Designing a minibinder for a DUF6504 protein

How does a small protein hold on to a surface that is part exposed backbone, part grease and part positive charge? Backbone needs hydrogen-bond partners, hydrophobic side chains need cover, and charged groups need compensation for any water they lose. Our site, on a DUF6504 domain-containing protein from unclassified candidate division Zixibacteria, poses all three problems.

Here is the target: MNEPEFISEAVAVVRDEKLGGPVSFRWRGHEYAVKEVIATWADCGFPAGAPRKKDWRLRRHRNYYRVETTDGAVYELYHDRGVKLAPGNWVLYCRLA

And here is the starting minibinder, 90 residues long: QLYILSLRFEKMNLKTVKIVKDYLKKNLPKYVDKKELDKKINEGETDIDGIFDALDFLLENVSEEDILKDKELVEFLKKNGITITVKIEQ

The two are predicted to dock like this:
């Protein structure tokens, strides 16, 4: 198993309408179909430099998804829920395999 | 200092997510206001979003230390692939 290849690029994601997991994403002009969402998790950490008495409302709201695509690769994406951005609020974070 | 909350689902299907959502609606009212809890769950765009919002609401009202003392809740979350992790930098 290779070391992660960090990408950190905005991608367009089609998500399951009910569950919310990614079913496909478009990266650098190519469509990637998700075979399986292996794991999902939320990162609600505080931004760097936040005061010691931390307001939970200031937390990051990133939901991560580790997915296997139909071509056998494994990626991690995240959805930045704390920002109402146009198609760029999903980020392809890295390729694990 | 960074505190990280990690909520992880290992089997992402409708059955698992619905079971978790129903459990939280039934069991979190001992910690938080039920009407606000139901609102946060229902206002989630998707089921996963709603679950994360409910657990975030819990953590706004109860420390992770106190939640982890609730062994039944922790075991239920763990059985369904959800762990609560706190990392304290330095």
């Amino acid at each position: 198993m290779n070391e992660p290849e960090f990408i950190s690029e905005a991608v367009a994601v089609v998500r399951d309408e009910k569950l919310g997991g990614p079913v496909s994403f478009r990266w650098r002009g190519h469509e990637y179909a998700v075979k399986e969402v292996i794991a999902t998790w939320a990162d609600c950490g505080f931004p760097a430099g936040a005061p010691r008495k931390k307001d939970w409302r200031l937390r990051r709201h990133r939901n991560y998804y580790r997915v296997e695509t139909t071509d056998g690769a494994v990626y991690e994406l995240y959805h930045d829920r704390g920002v109402k951005l146009a198609p760029g609020n999903w980020v392809l974070y890295c390729r694990l395999a | 200092q960074l505190y990280i909350l990690s909520l992880r689902f290992e089997k992402m299907n409708l059955k698992t997510v619905k079971i978790v959502k129903d459990y939280l609606k039934k069991n979190l009212p001992k910690y938080v206001d039920k009407k606000e809890l139901d609102k946060k769950i229902n206002e989630g765009e998707t089921d996963i979003d709603g679950i994360f919002d409910a657990l975030d609401f819990l953590l706004e009202n109860v420390s992770e230390e106190d939640i982890l003392k609730d062994k039944e809740l922790v075991e239920f979350l763990k059985k369904n692939g959800i762990t609560i992790t706190v990392k304290i930098e330095q």

Every structure and every effect on binding here is computed by a predictive model, not measured.

At the start, the binder's first strand pairs with target T40 and A42, while binder M12, L14 and V17 gather around target L19. The binder's third helix lays F52 against target W41 and faces target R15, K18, R59 and R81 with aspartates. Each trial changes the best binder so far, which we call the template, and is compared with it.

Trial 1 changes D to S at position 49, in the third helix. Predicted binding is reduced. The aspartate forms salt bridges with target R15 and R81 and a hydrogen bond with target N63. Serine is probably too short, and lacks the charge, to replace it, though the model cannot place this variant reliably.

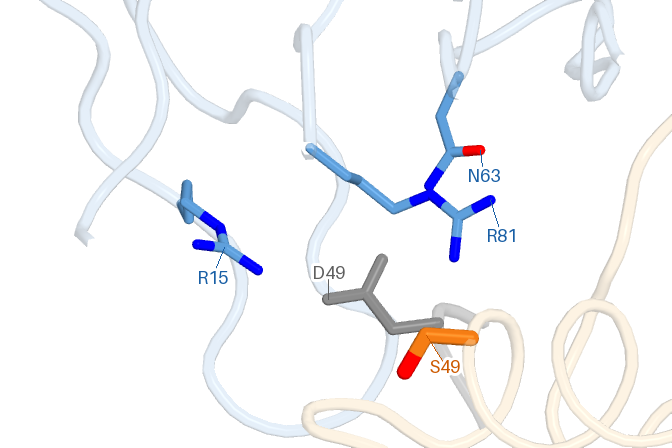
D to S at position 49, with the old side chain gray, the new one orange, and target R15, N63 and R81 blue. Throughout, dashed lines are the polar contacts of just the one model drawn; the discussion ignores those that don't recur across predictions.

Trial 2 changes D to S at position 47 and I to E at position 48, and the modelled interaction gets weaker. These third-helix residues make backbone hydrogen bonds to target K18 and L19, with D47 also pairing with the lysine's charge and I48 resting on the leucine. No dependable pose emerges. Losing a salt bridge or putting charge against a hydrophobic patch could each be responsible.

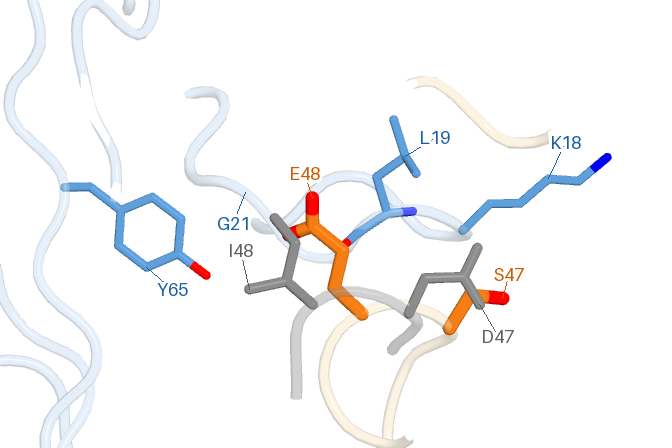
D to S at position 47 and I to E at position 48, near target K18, L19, G21 and Y65.

In trial 3, S to T at position 6, the modelled interface improves. Serine, on the first strand, only grazes target W41 and A42, whereas threonine packs against the tryptophan. Its extra methyl group and its preference for strands plausibly both help. Binder Y3 also gains contact with target P47 and A48. T6 enters the template.

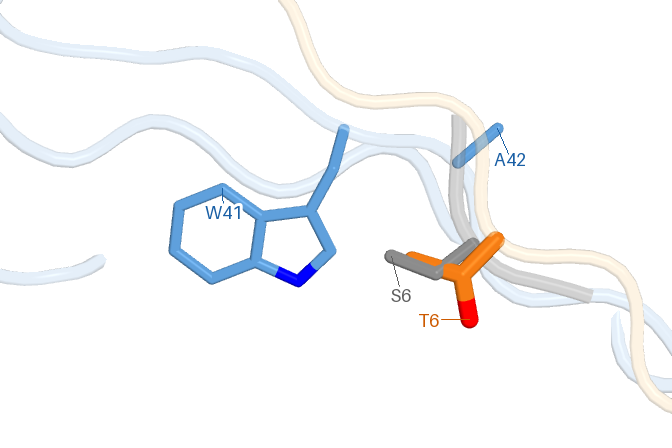
S to T at position 6, beside target W41 and A42.

Trial 4 changes E to M at position 45, in a loop. By the model, this design is less likely to bind. A salt bridge to target R15 gives way to a glancing contact with target E17, so methionine seems to offer little in return for the lost charge.

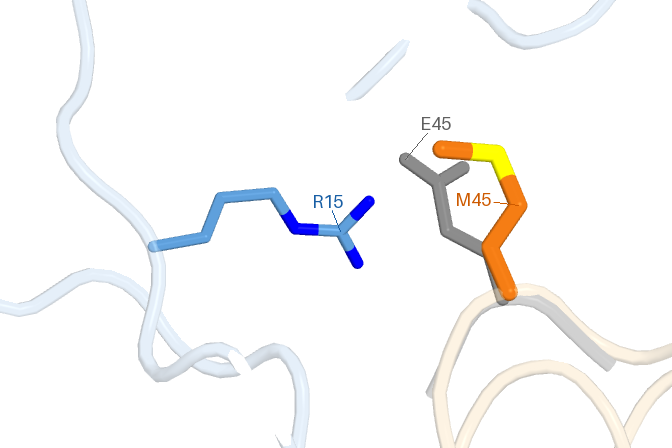
E to M at position 45, with target R15.

Trial 5 combines T to W at position 46 with D to W at position 56. The modelled interface deteriorates. The loop threonine hydrogen-bonds to the backbone of target L19, while its replacement finds no lasting partner. At position 56, a salt bridge to target R59 becomes packing against target C44. The binder also shifts, perhaps to accommodate the bulk, but we cannot divide the blame.

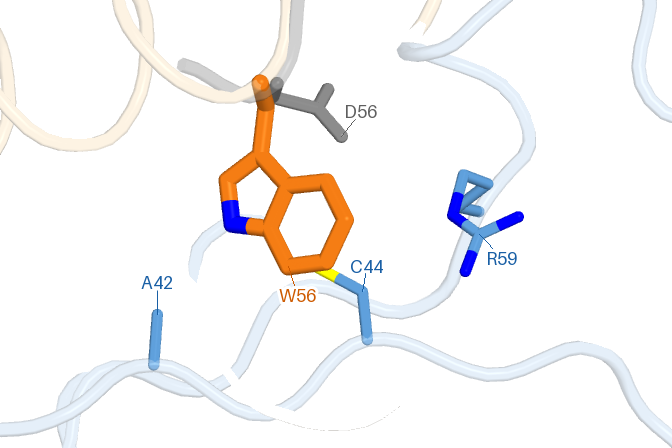
D to W at position 56, with target A42, C44 and R59.

Trial 6, D to E at position 53, reduces predicted binding. The salt bridge from the third helix to target R81 survives, but binder D49 loses its hydrogen bond to target N63, and binder Y3 loses packing against target F46 and P47. The extra methylene may preserve one charge pair at a cost to the wider fit.

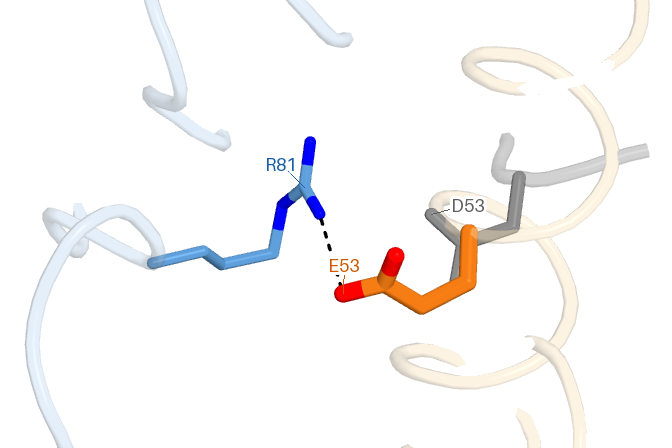
D to E at position 53, with target R81.

Trial 7 changes R to H at position 8, V to A at position 17 and F to I at position 52. The modelled interaction weakens. Histidine keeps arginine's contact with target W41, but alanine hardly reaches target L19. Where phenylalanine spans target T40, W41, A42 and N63, isoleucine touches only A42. Lost packing is a likely cause, although no change is isolated.

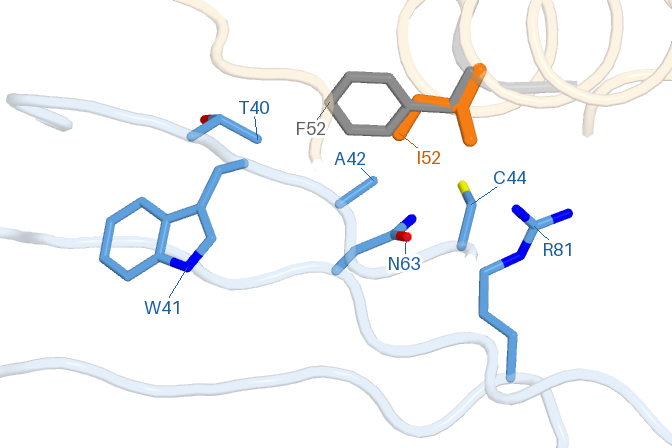
F to I at position 52, among target T40, W41, A42 and N63.

Trial 8 changes F to I at position 9 and K to Y at position 40, and predicted binding is improved. Isoleucine keeps the backbone hydrogen bond to target T40, without phenylalanine's packing. In the second helix, tyrosine packs against and hydrogen-bonds to target W56, where lysine had no steady partner. Either that contact or isoleucine's liking for strands could help. Both changes carry forward.

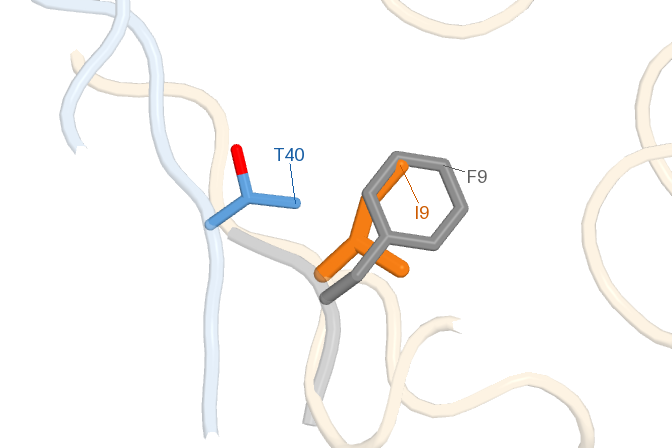
F to I at position 9, beside target T40.

Trial 9 changes D to N at position 49. Predicted binding is sharply reduced, and the model finds no trustworthy pose. Asparagine has nearly the shape of aspartate, but cannot form its salt bridges to target R15 and R81. Together with the serine result, this suggests that the charge itself matters.

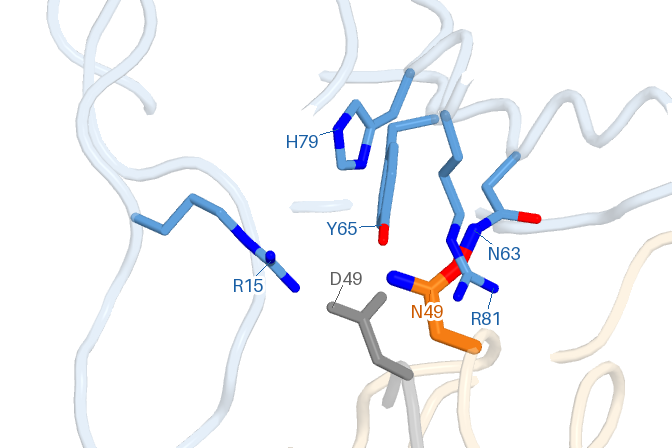
D to N at position 49, among target R15, N63, Y65, H79 and R81.

With trial 10, I to L at position 9 and D to W at position 53, the modelled interface deteriorates badly. In the template, these positions supply a backbone bond to target T40 and a salt bridge to target R81. The new placement is uncertain. Trading the acid for a bulky ring is a plausible cause, but leucine may contribute.

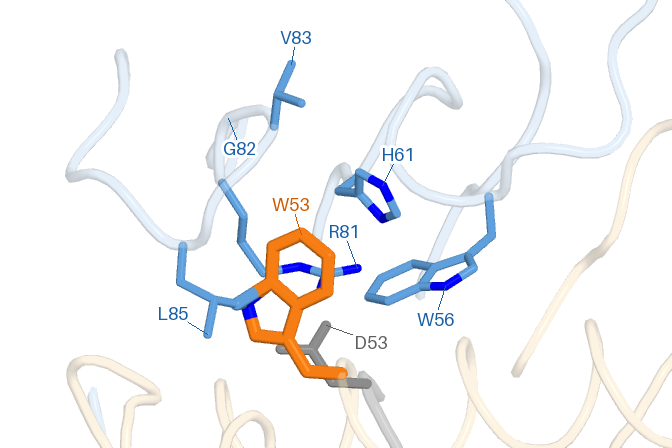
D to W at position 53, near target W56, H61 and R81.

Trial 11 changes N to E at position 13 and T to I at position 46, both in loops. The design is much less likely to bind, by the model. Beforehand, the asparagine just brushes target L19 and the threonine sits against target G20; afterwards, there is no reliable pose. Isoleucine might crowd that target loop, but these modest contacts do not explain so large a loss.

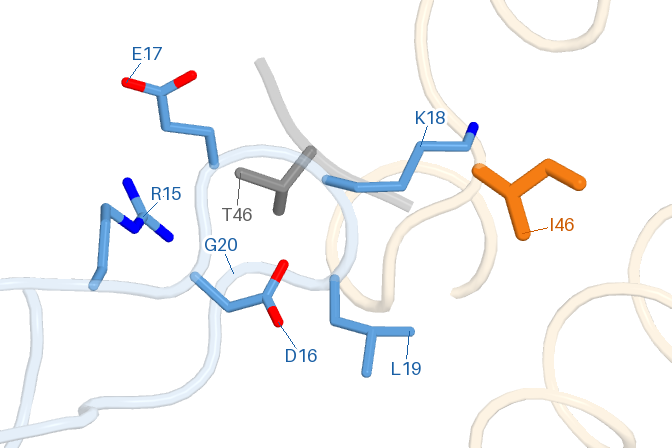
T to I at position 46, laid onto the template's pose beside target residues R15 through G20.

Trial 12 pairs L to I at position 7 with D to S at position 49. The modelled interaction gets weaker. Position 7 keeps its backbone bond to target A42, but the serine scarcely reaches target N63 and R81, and aspartate's salt bridges are gone. Binder I48 also loses its backbone bond to target L19. Given trial 1, serine is the likelier cause.

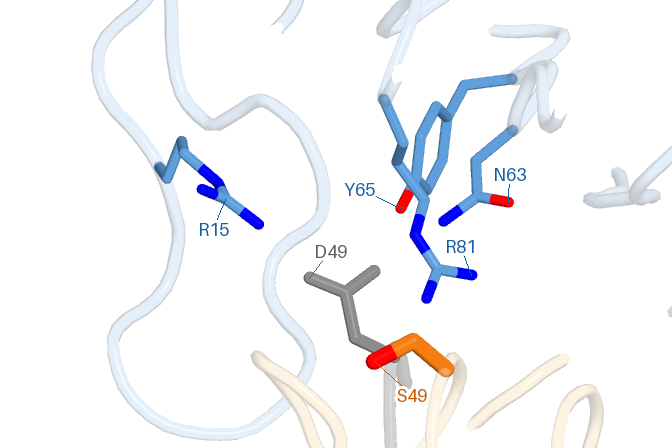
D to S at position 49, with target R15, N63, Y65 and R81.

Trial 13 changes D to W at position 53 and D to L at position 56, and predicted binding is reduced. Tryptophan now leans on target R57, and leucine on target C44 and W56, but the aspartates' salt bridges to target R81 and R59 disappear. Added packing apparently does not repay lost charge pairing here.

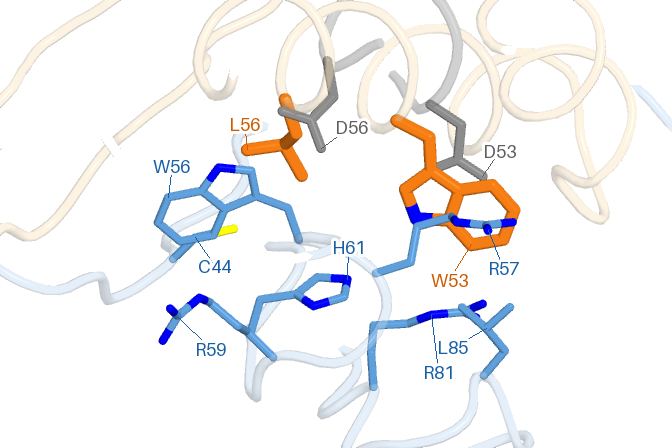
D to W at position 53 and D to L at position 56, with target C44, W56, R57, R59 and R81.

Trial 14 changes L to V at position 7 and D to E at position 56. The modelled interaction gets stronger. Valine retains the backbone bond to target A42, and glutamate retains both the packing against target C44 and the salt bridge to target R59. New contacts appear farther along the third helix, where binder L59 and E60 meet target F46, so the pair may let the helix settle better. Both join the template.

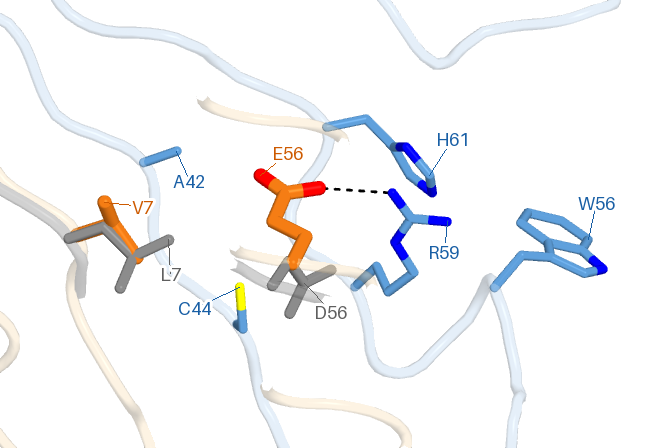
L to V at position 7 and D to E at position 56, with target A42, C44, R59 and H61.

Trial 15, E to F at position 64, leaves predicted binding essentially unchanged. This fourth-helix glutamate only skims target R52, and phenylalanine finds no stable contact. The binder shifts, gaining some contacts along its first strand and losing others near its N terminus, which may cancel out. The template keeps E64.

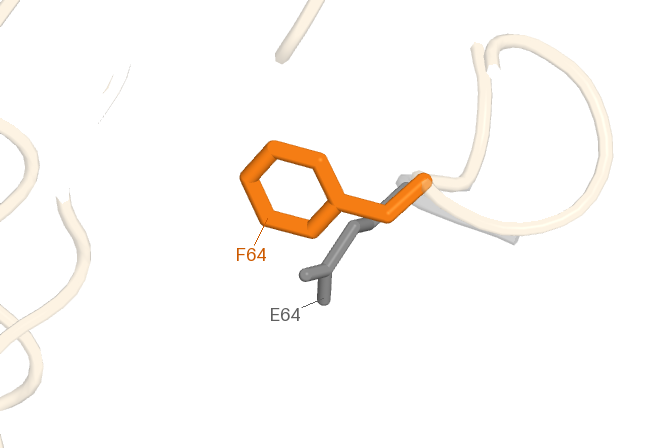
E to F at position 64, with the old binder laid onto the new pose and no target residue near enough to draw.

Trial 16 changes E to G at position 36, D to E at position 53 and N to G at position 61. The modelled interaction becomes far weaker, with no convincing pose. Of the original residues, only D53 steadily contacts the target, at R81. Glutamate there was already unfavorable alone, and the glycines may add to the damage by loosening their helices.

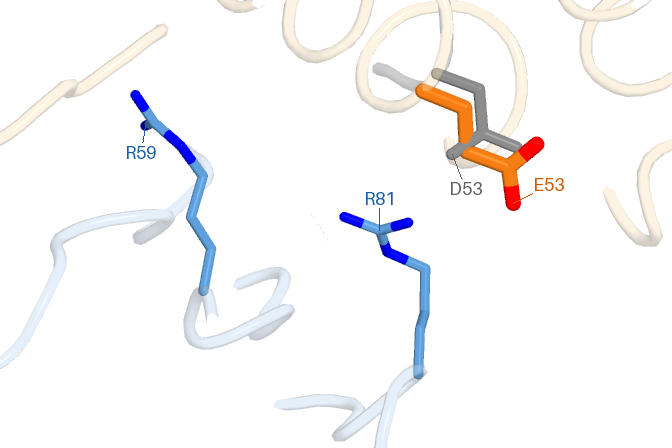
D to E at position 53, with target R59 and R81.

Trial 17 changes T to S at position 46, L to F at position 55 and K to R at position 87. By the model, the design is more likely to bind. Serine exchanges threonine's contacts with target L19 and G20 for a hydrogen bond to target R15, and binder D49 regains a bond to target N63 lost in trial 14. Position 55 still has no steady target contact, and R87, on the second strand, only grazes target D43. The credit cannot be separated, and all three are kept.

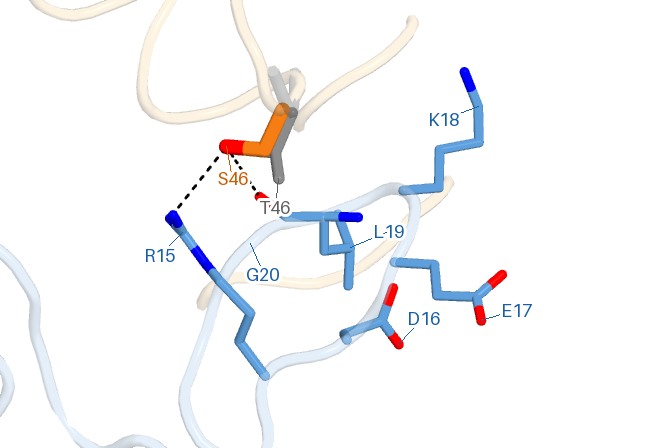
T to S at position 46, beside target residues R15 through G20.

That design is the best overall, with predicted binding greatly improved over the start and a confidently modelled interface. It carries T6, V7, I9, Y40, S46, F55, E56 and R87: QLYILTVRIEKMNLKTVKIVKDYLKKNLPKYVDKKELDKYINEGESDIDGIFDAFEFLLENVSEEDILKDKELVEFLKKNGITITVRIEQ

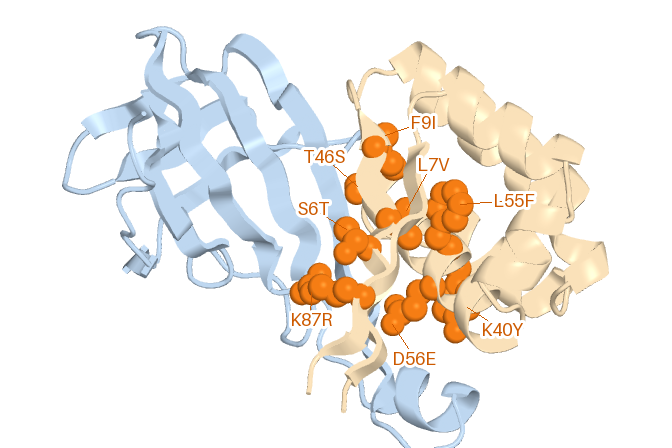
The final complex, with the target pale blue, the binder pale orange and side chains that differ from the start as orange spheres.

So what does this target want? For its exposed backbone, the predictions favor a partner strand, pairing through binder positions 3, 5, 7 and 9, with threonine at 6 against target W41 and room for beta-branched residues at 7 and 9. For its hydrophobic patches, they favor keeping binder M12, L14, V17 and I48 around target L19, and a broad aromatic side chain at 52.

For its positive charges, they favor an acidic binder face: aspartate at 49 above all, aspartate rather than glutamate at 53, and acids at 45 and probably 47 and 56. Binder position 46 appears to suit a small hydroxyl-bearing residue. The predictions argue against neutralizing those acids or trading them for hydrophobic bulk and, less certainly, against enlarging position 46 or putting glycine into the helices.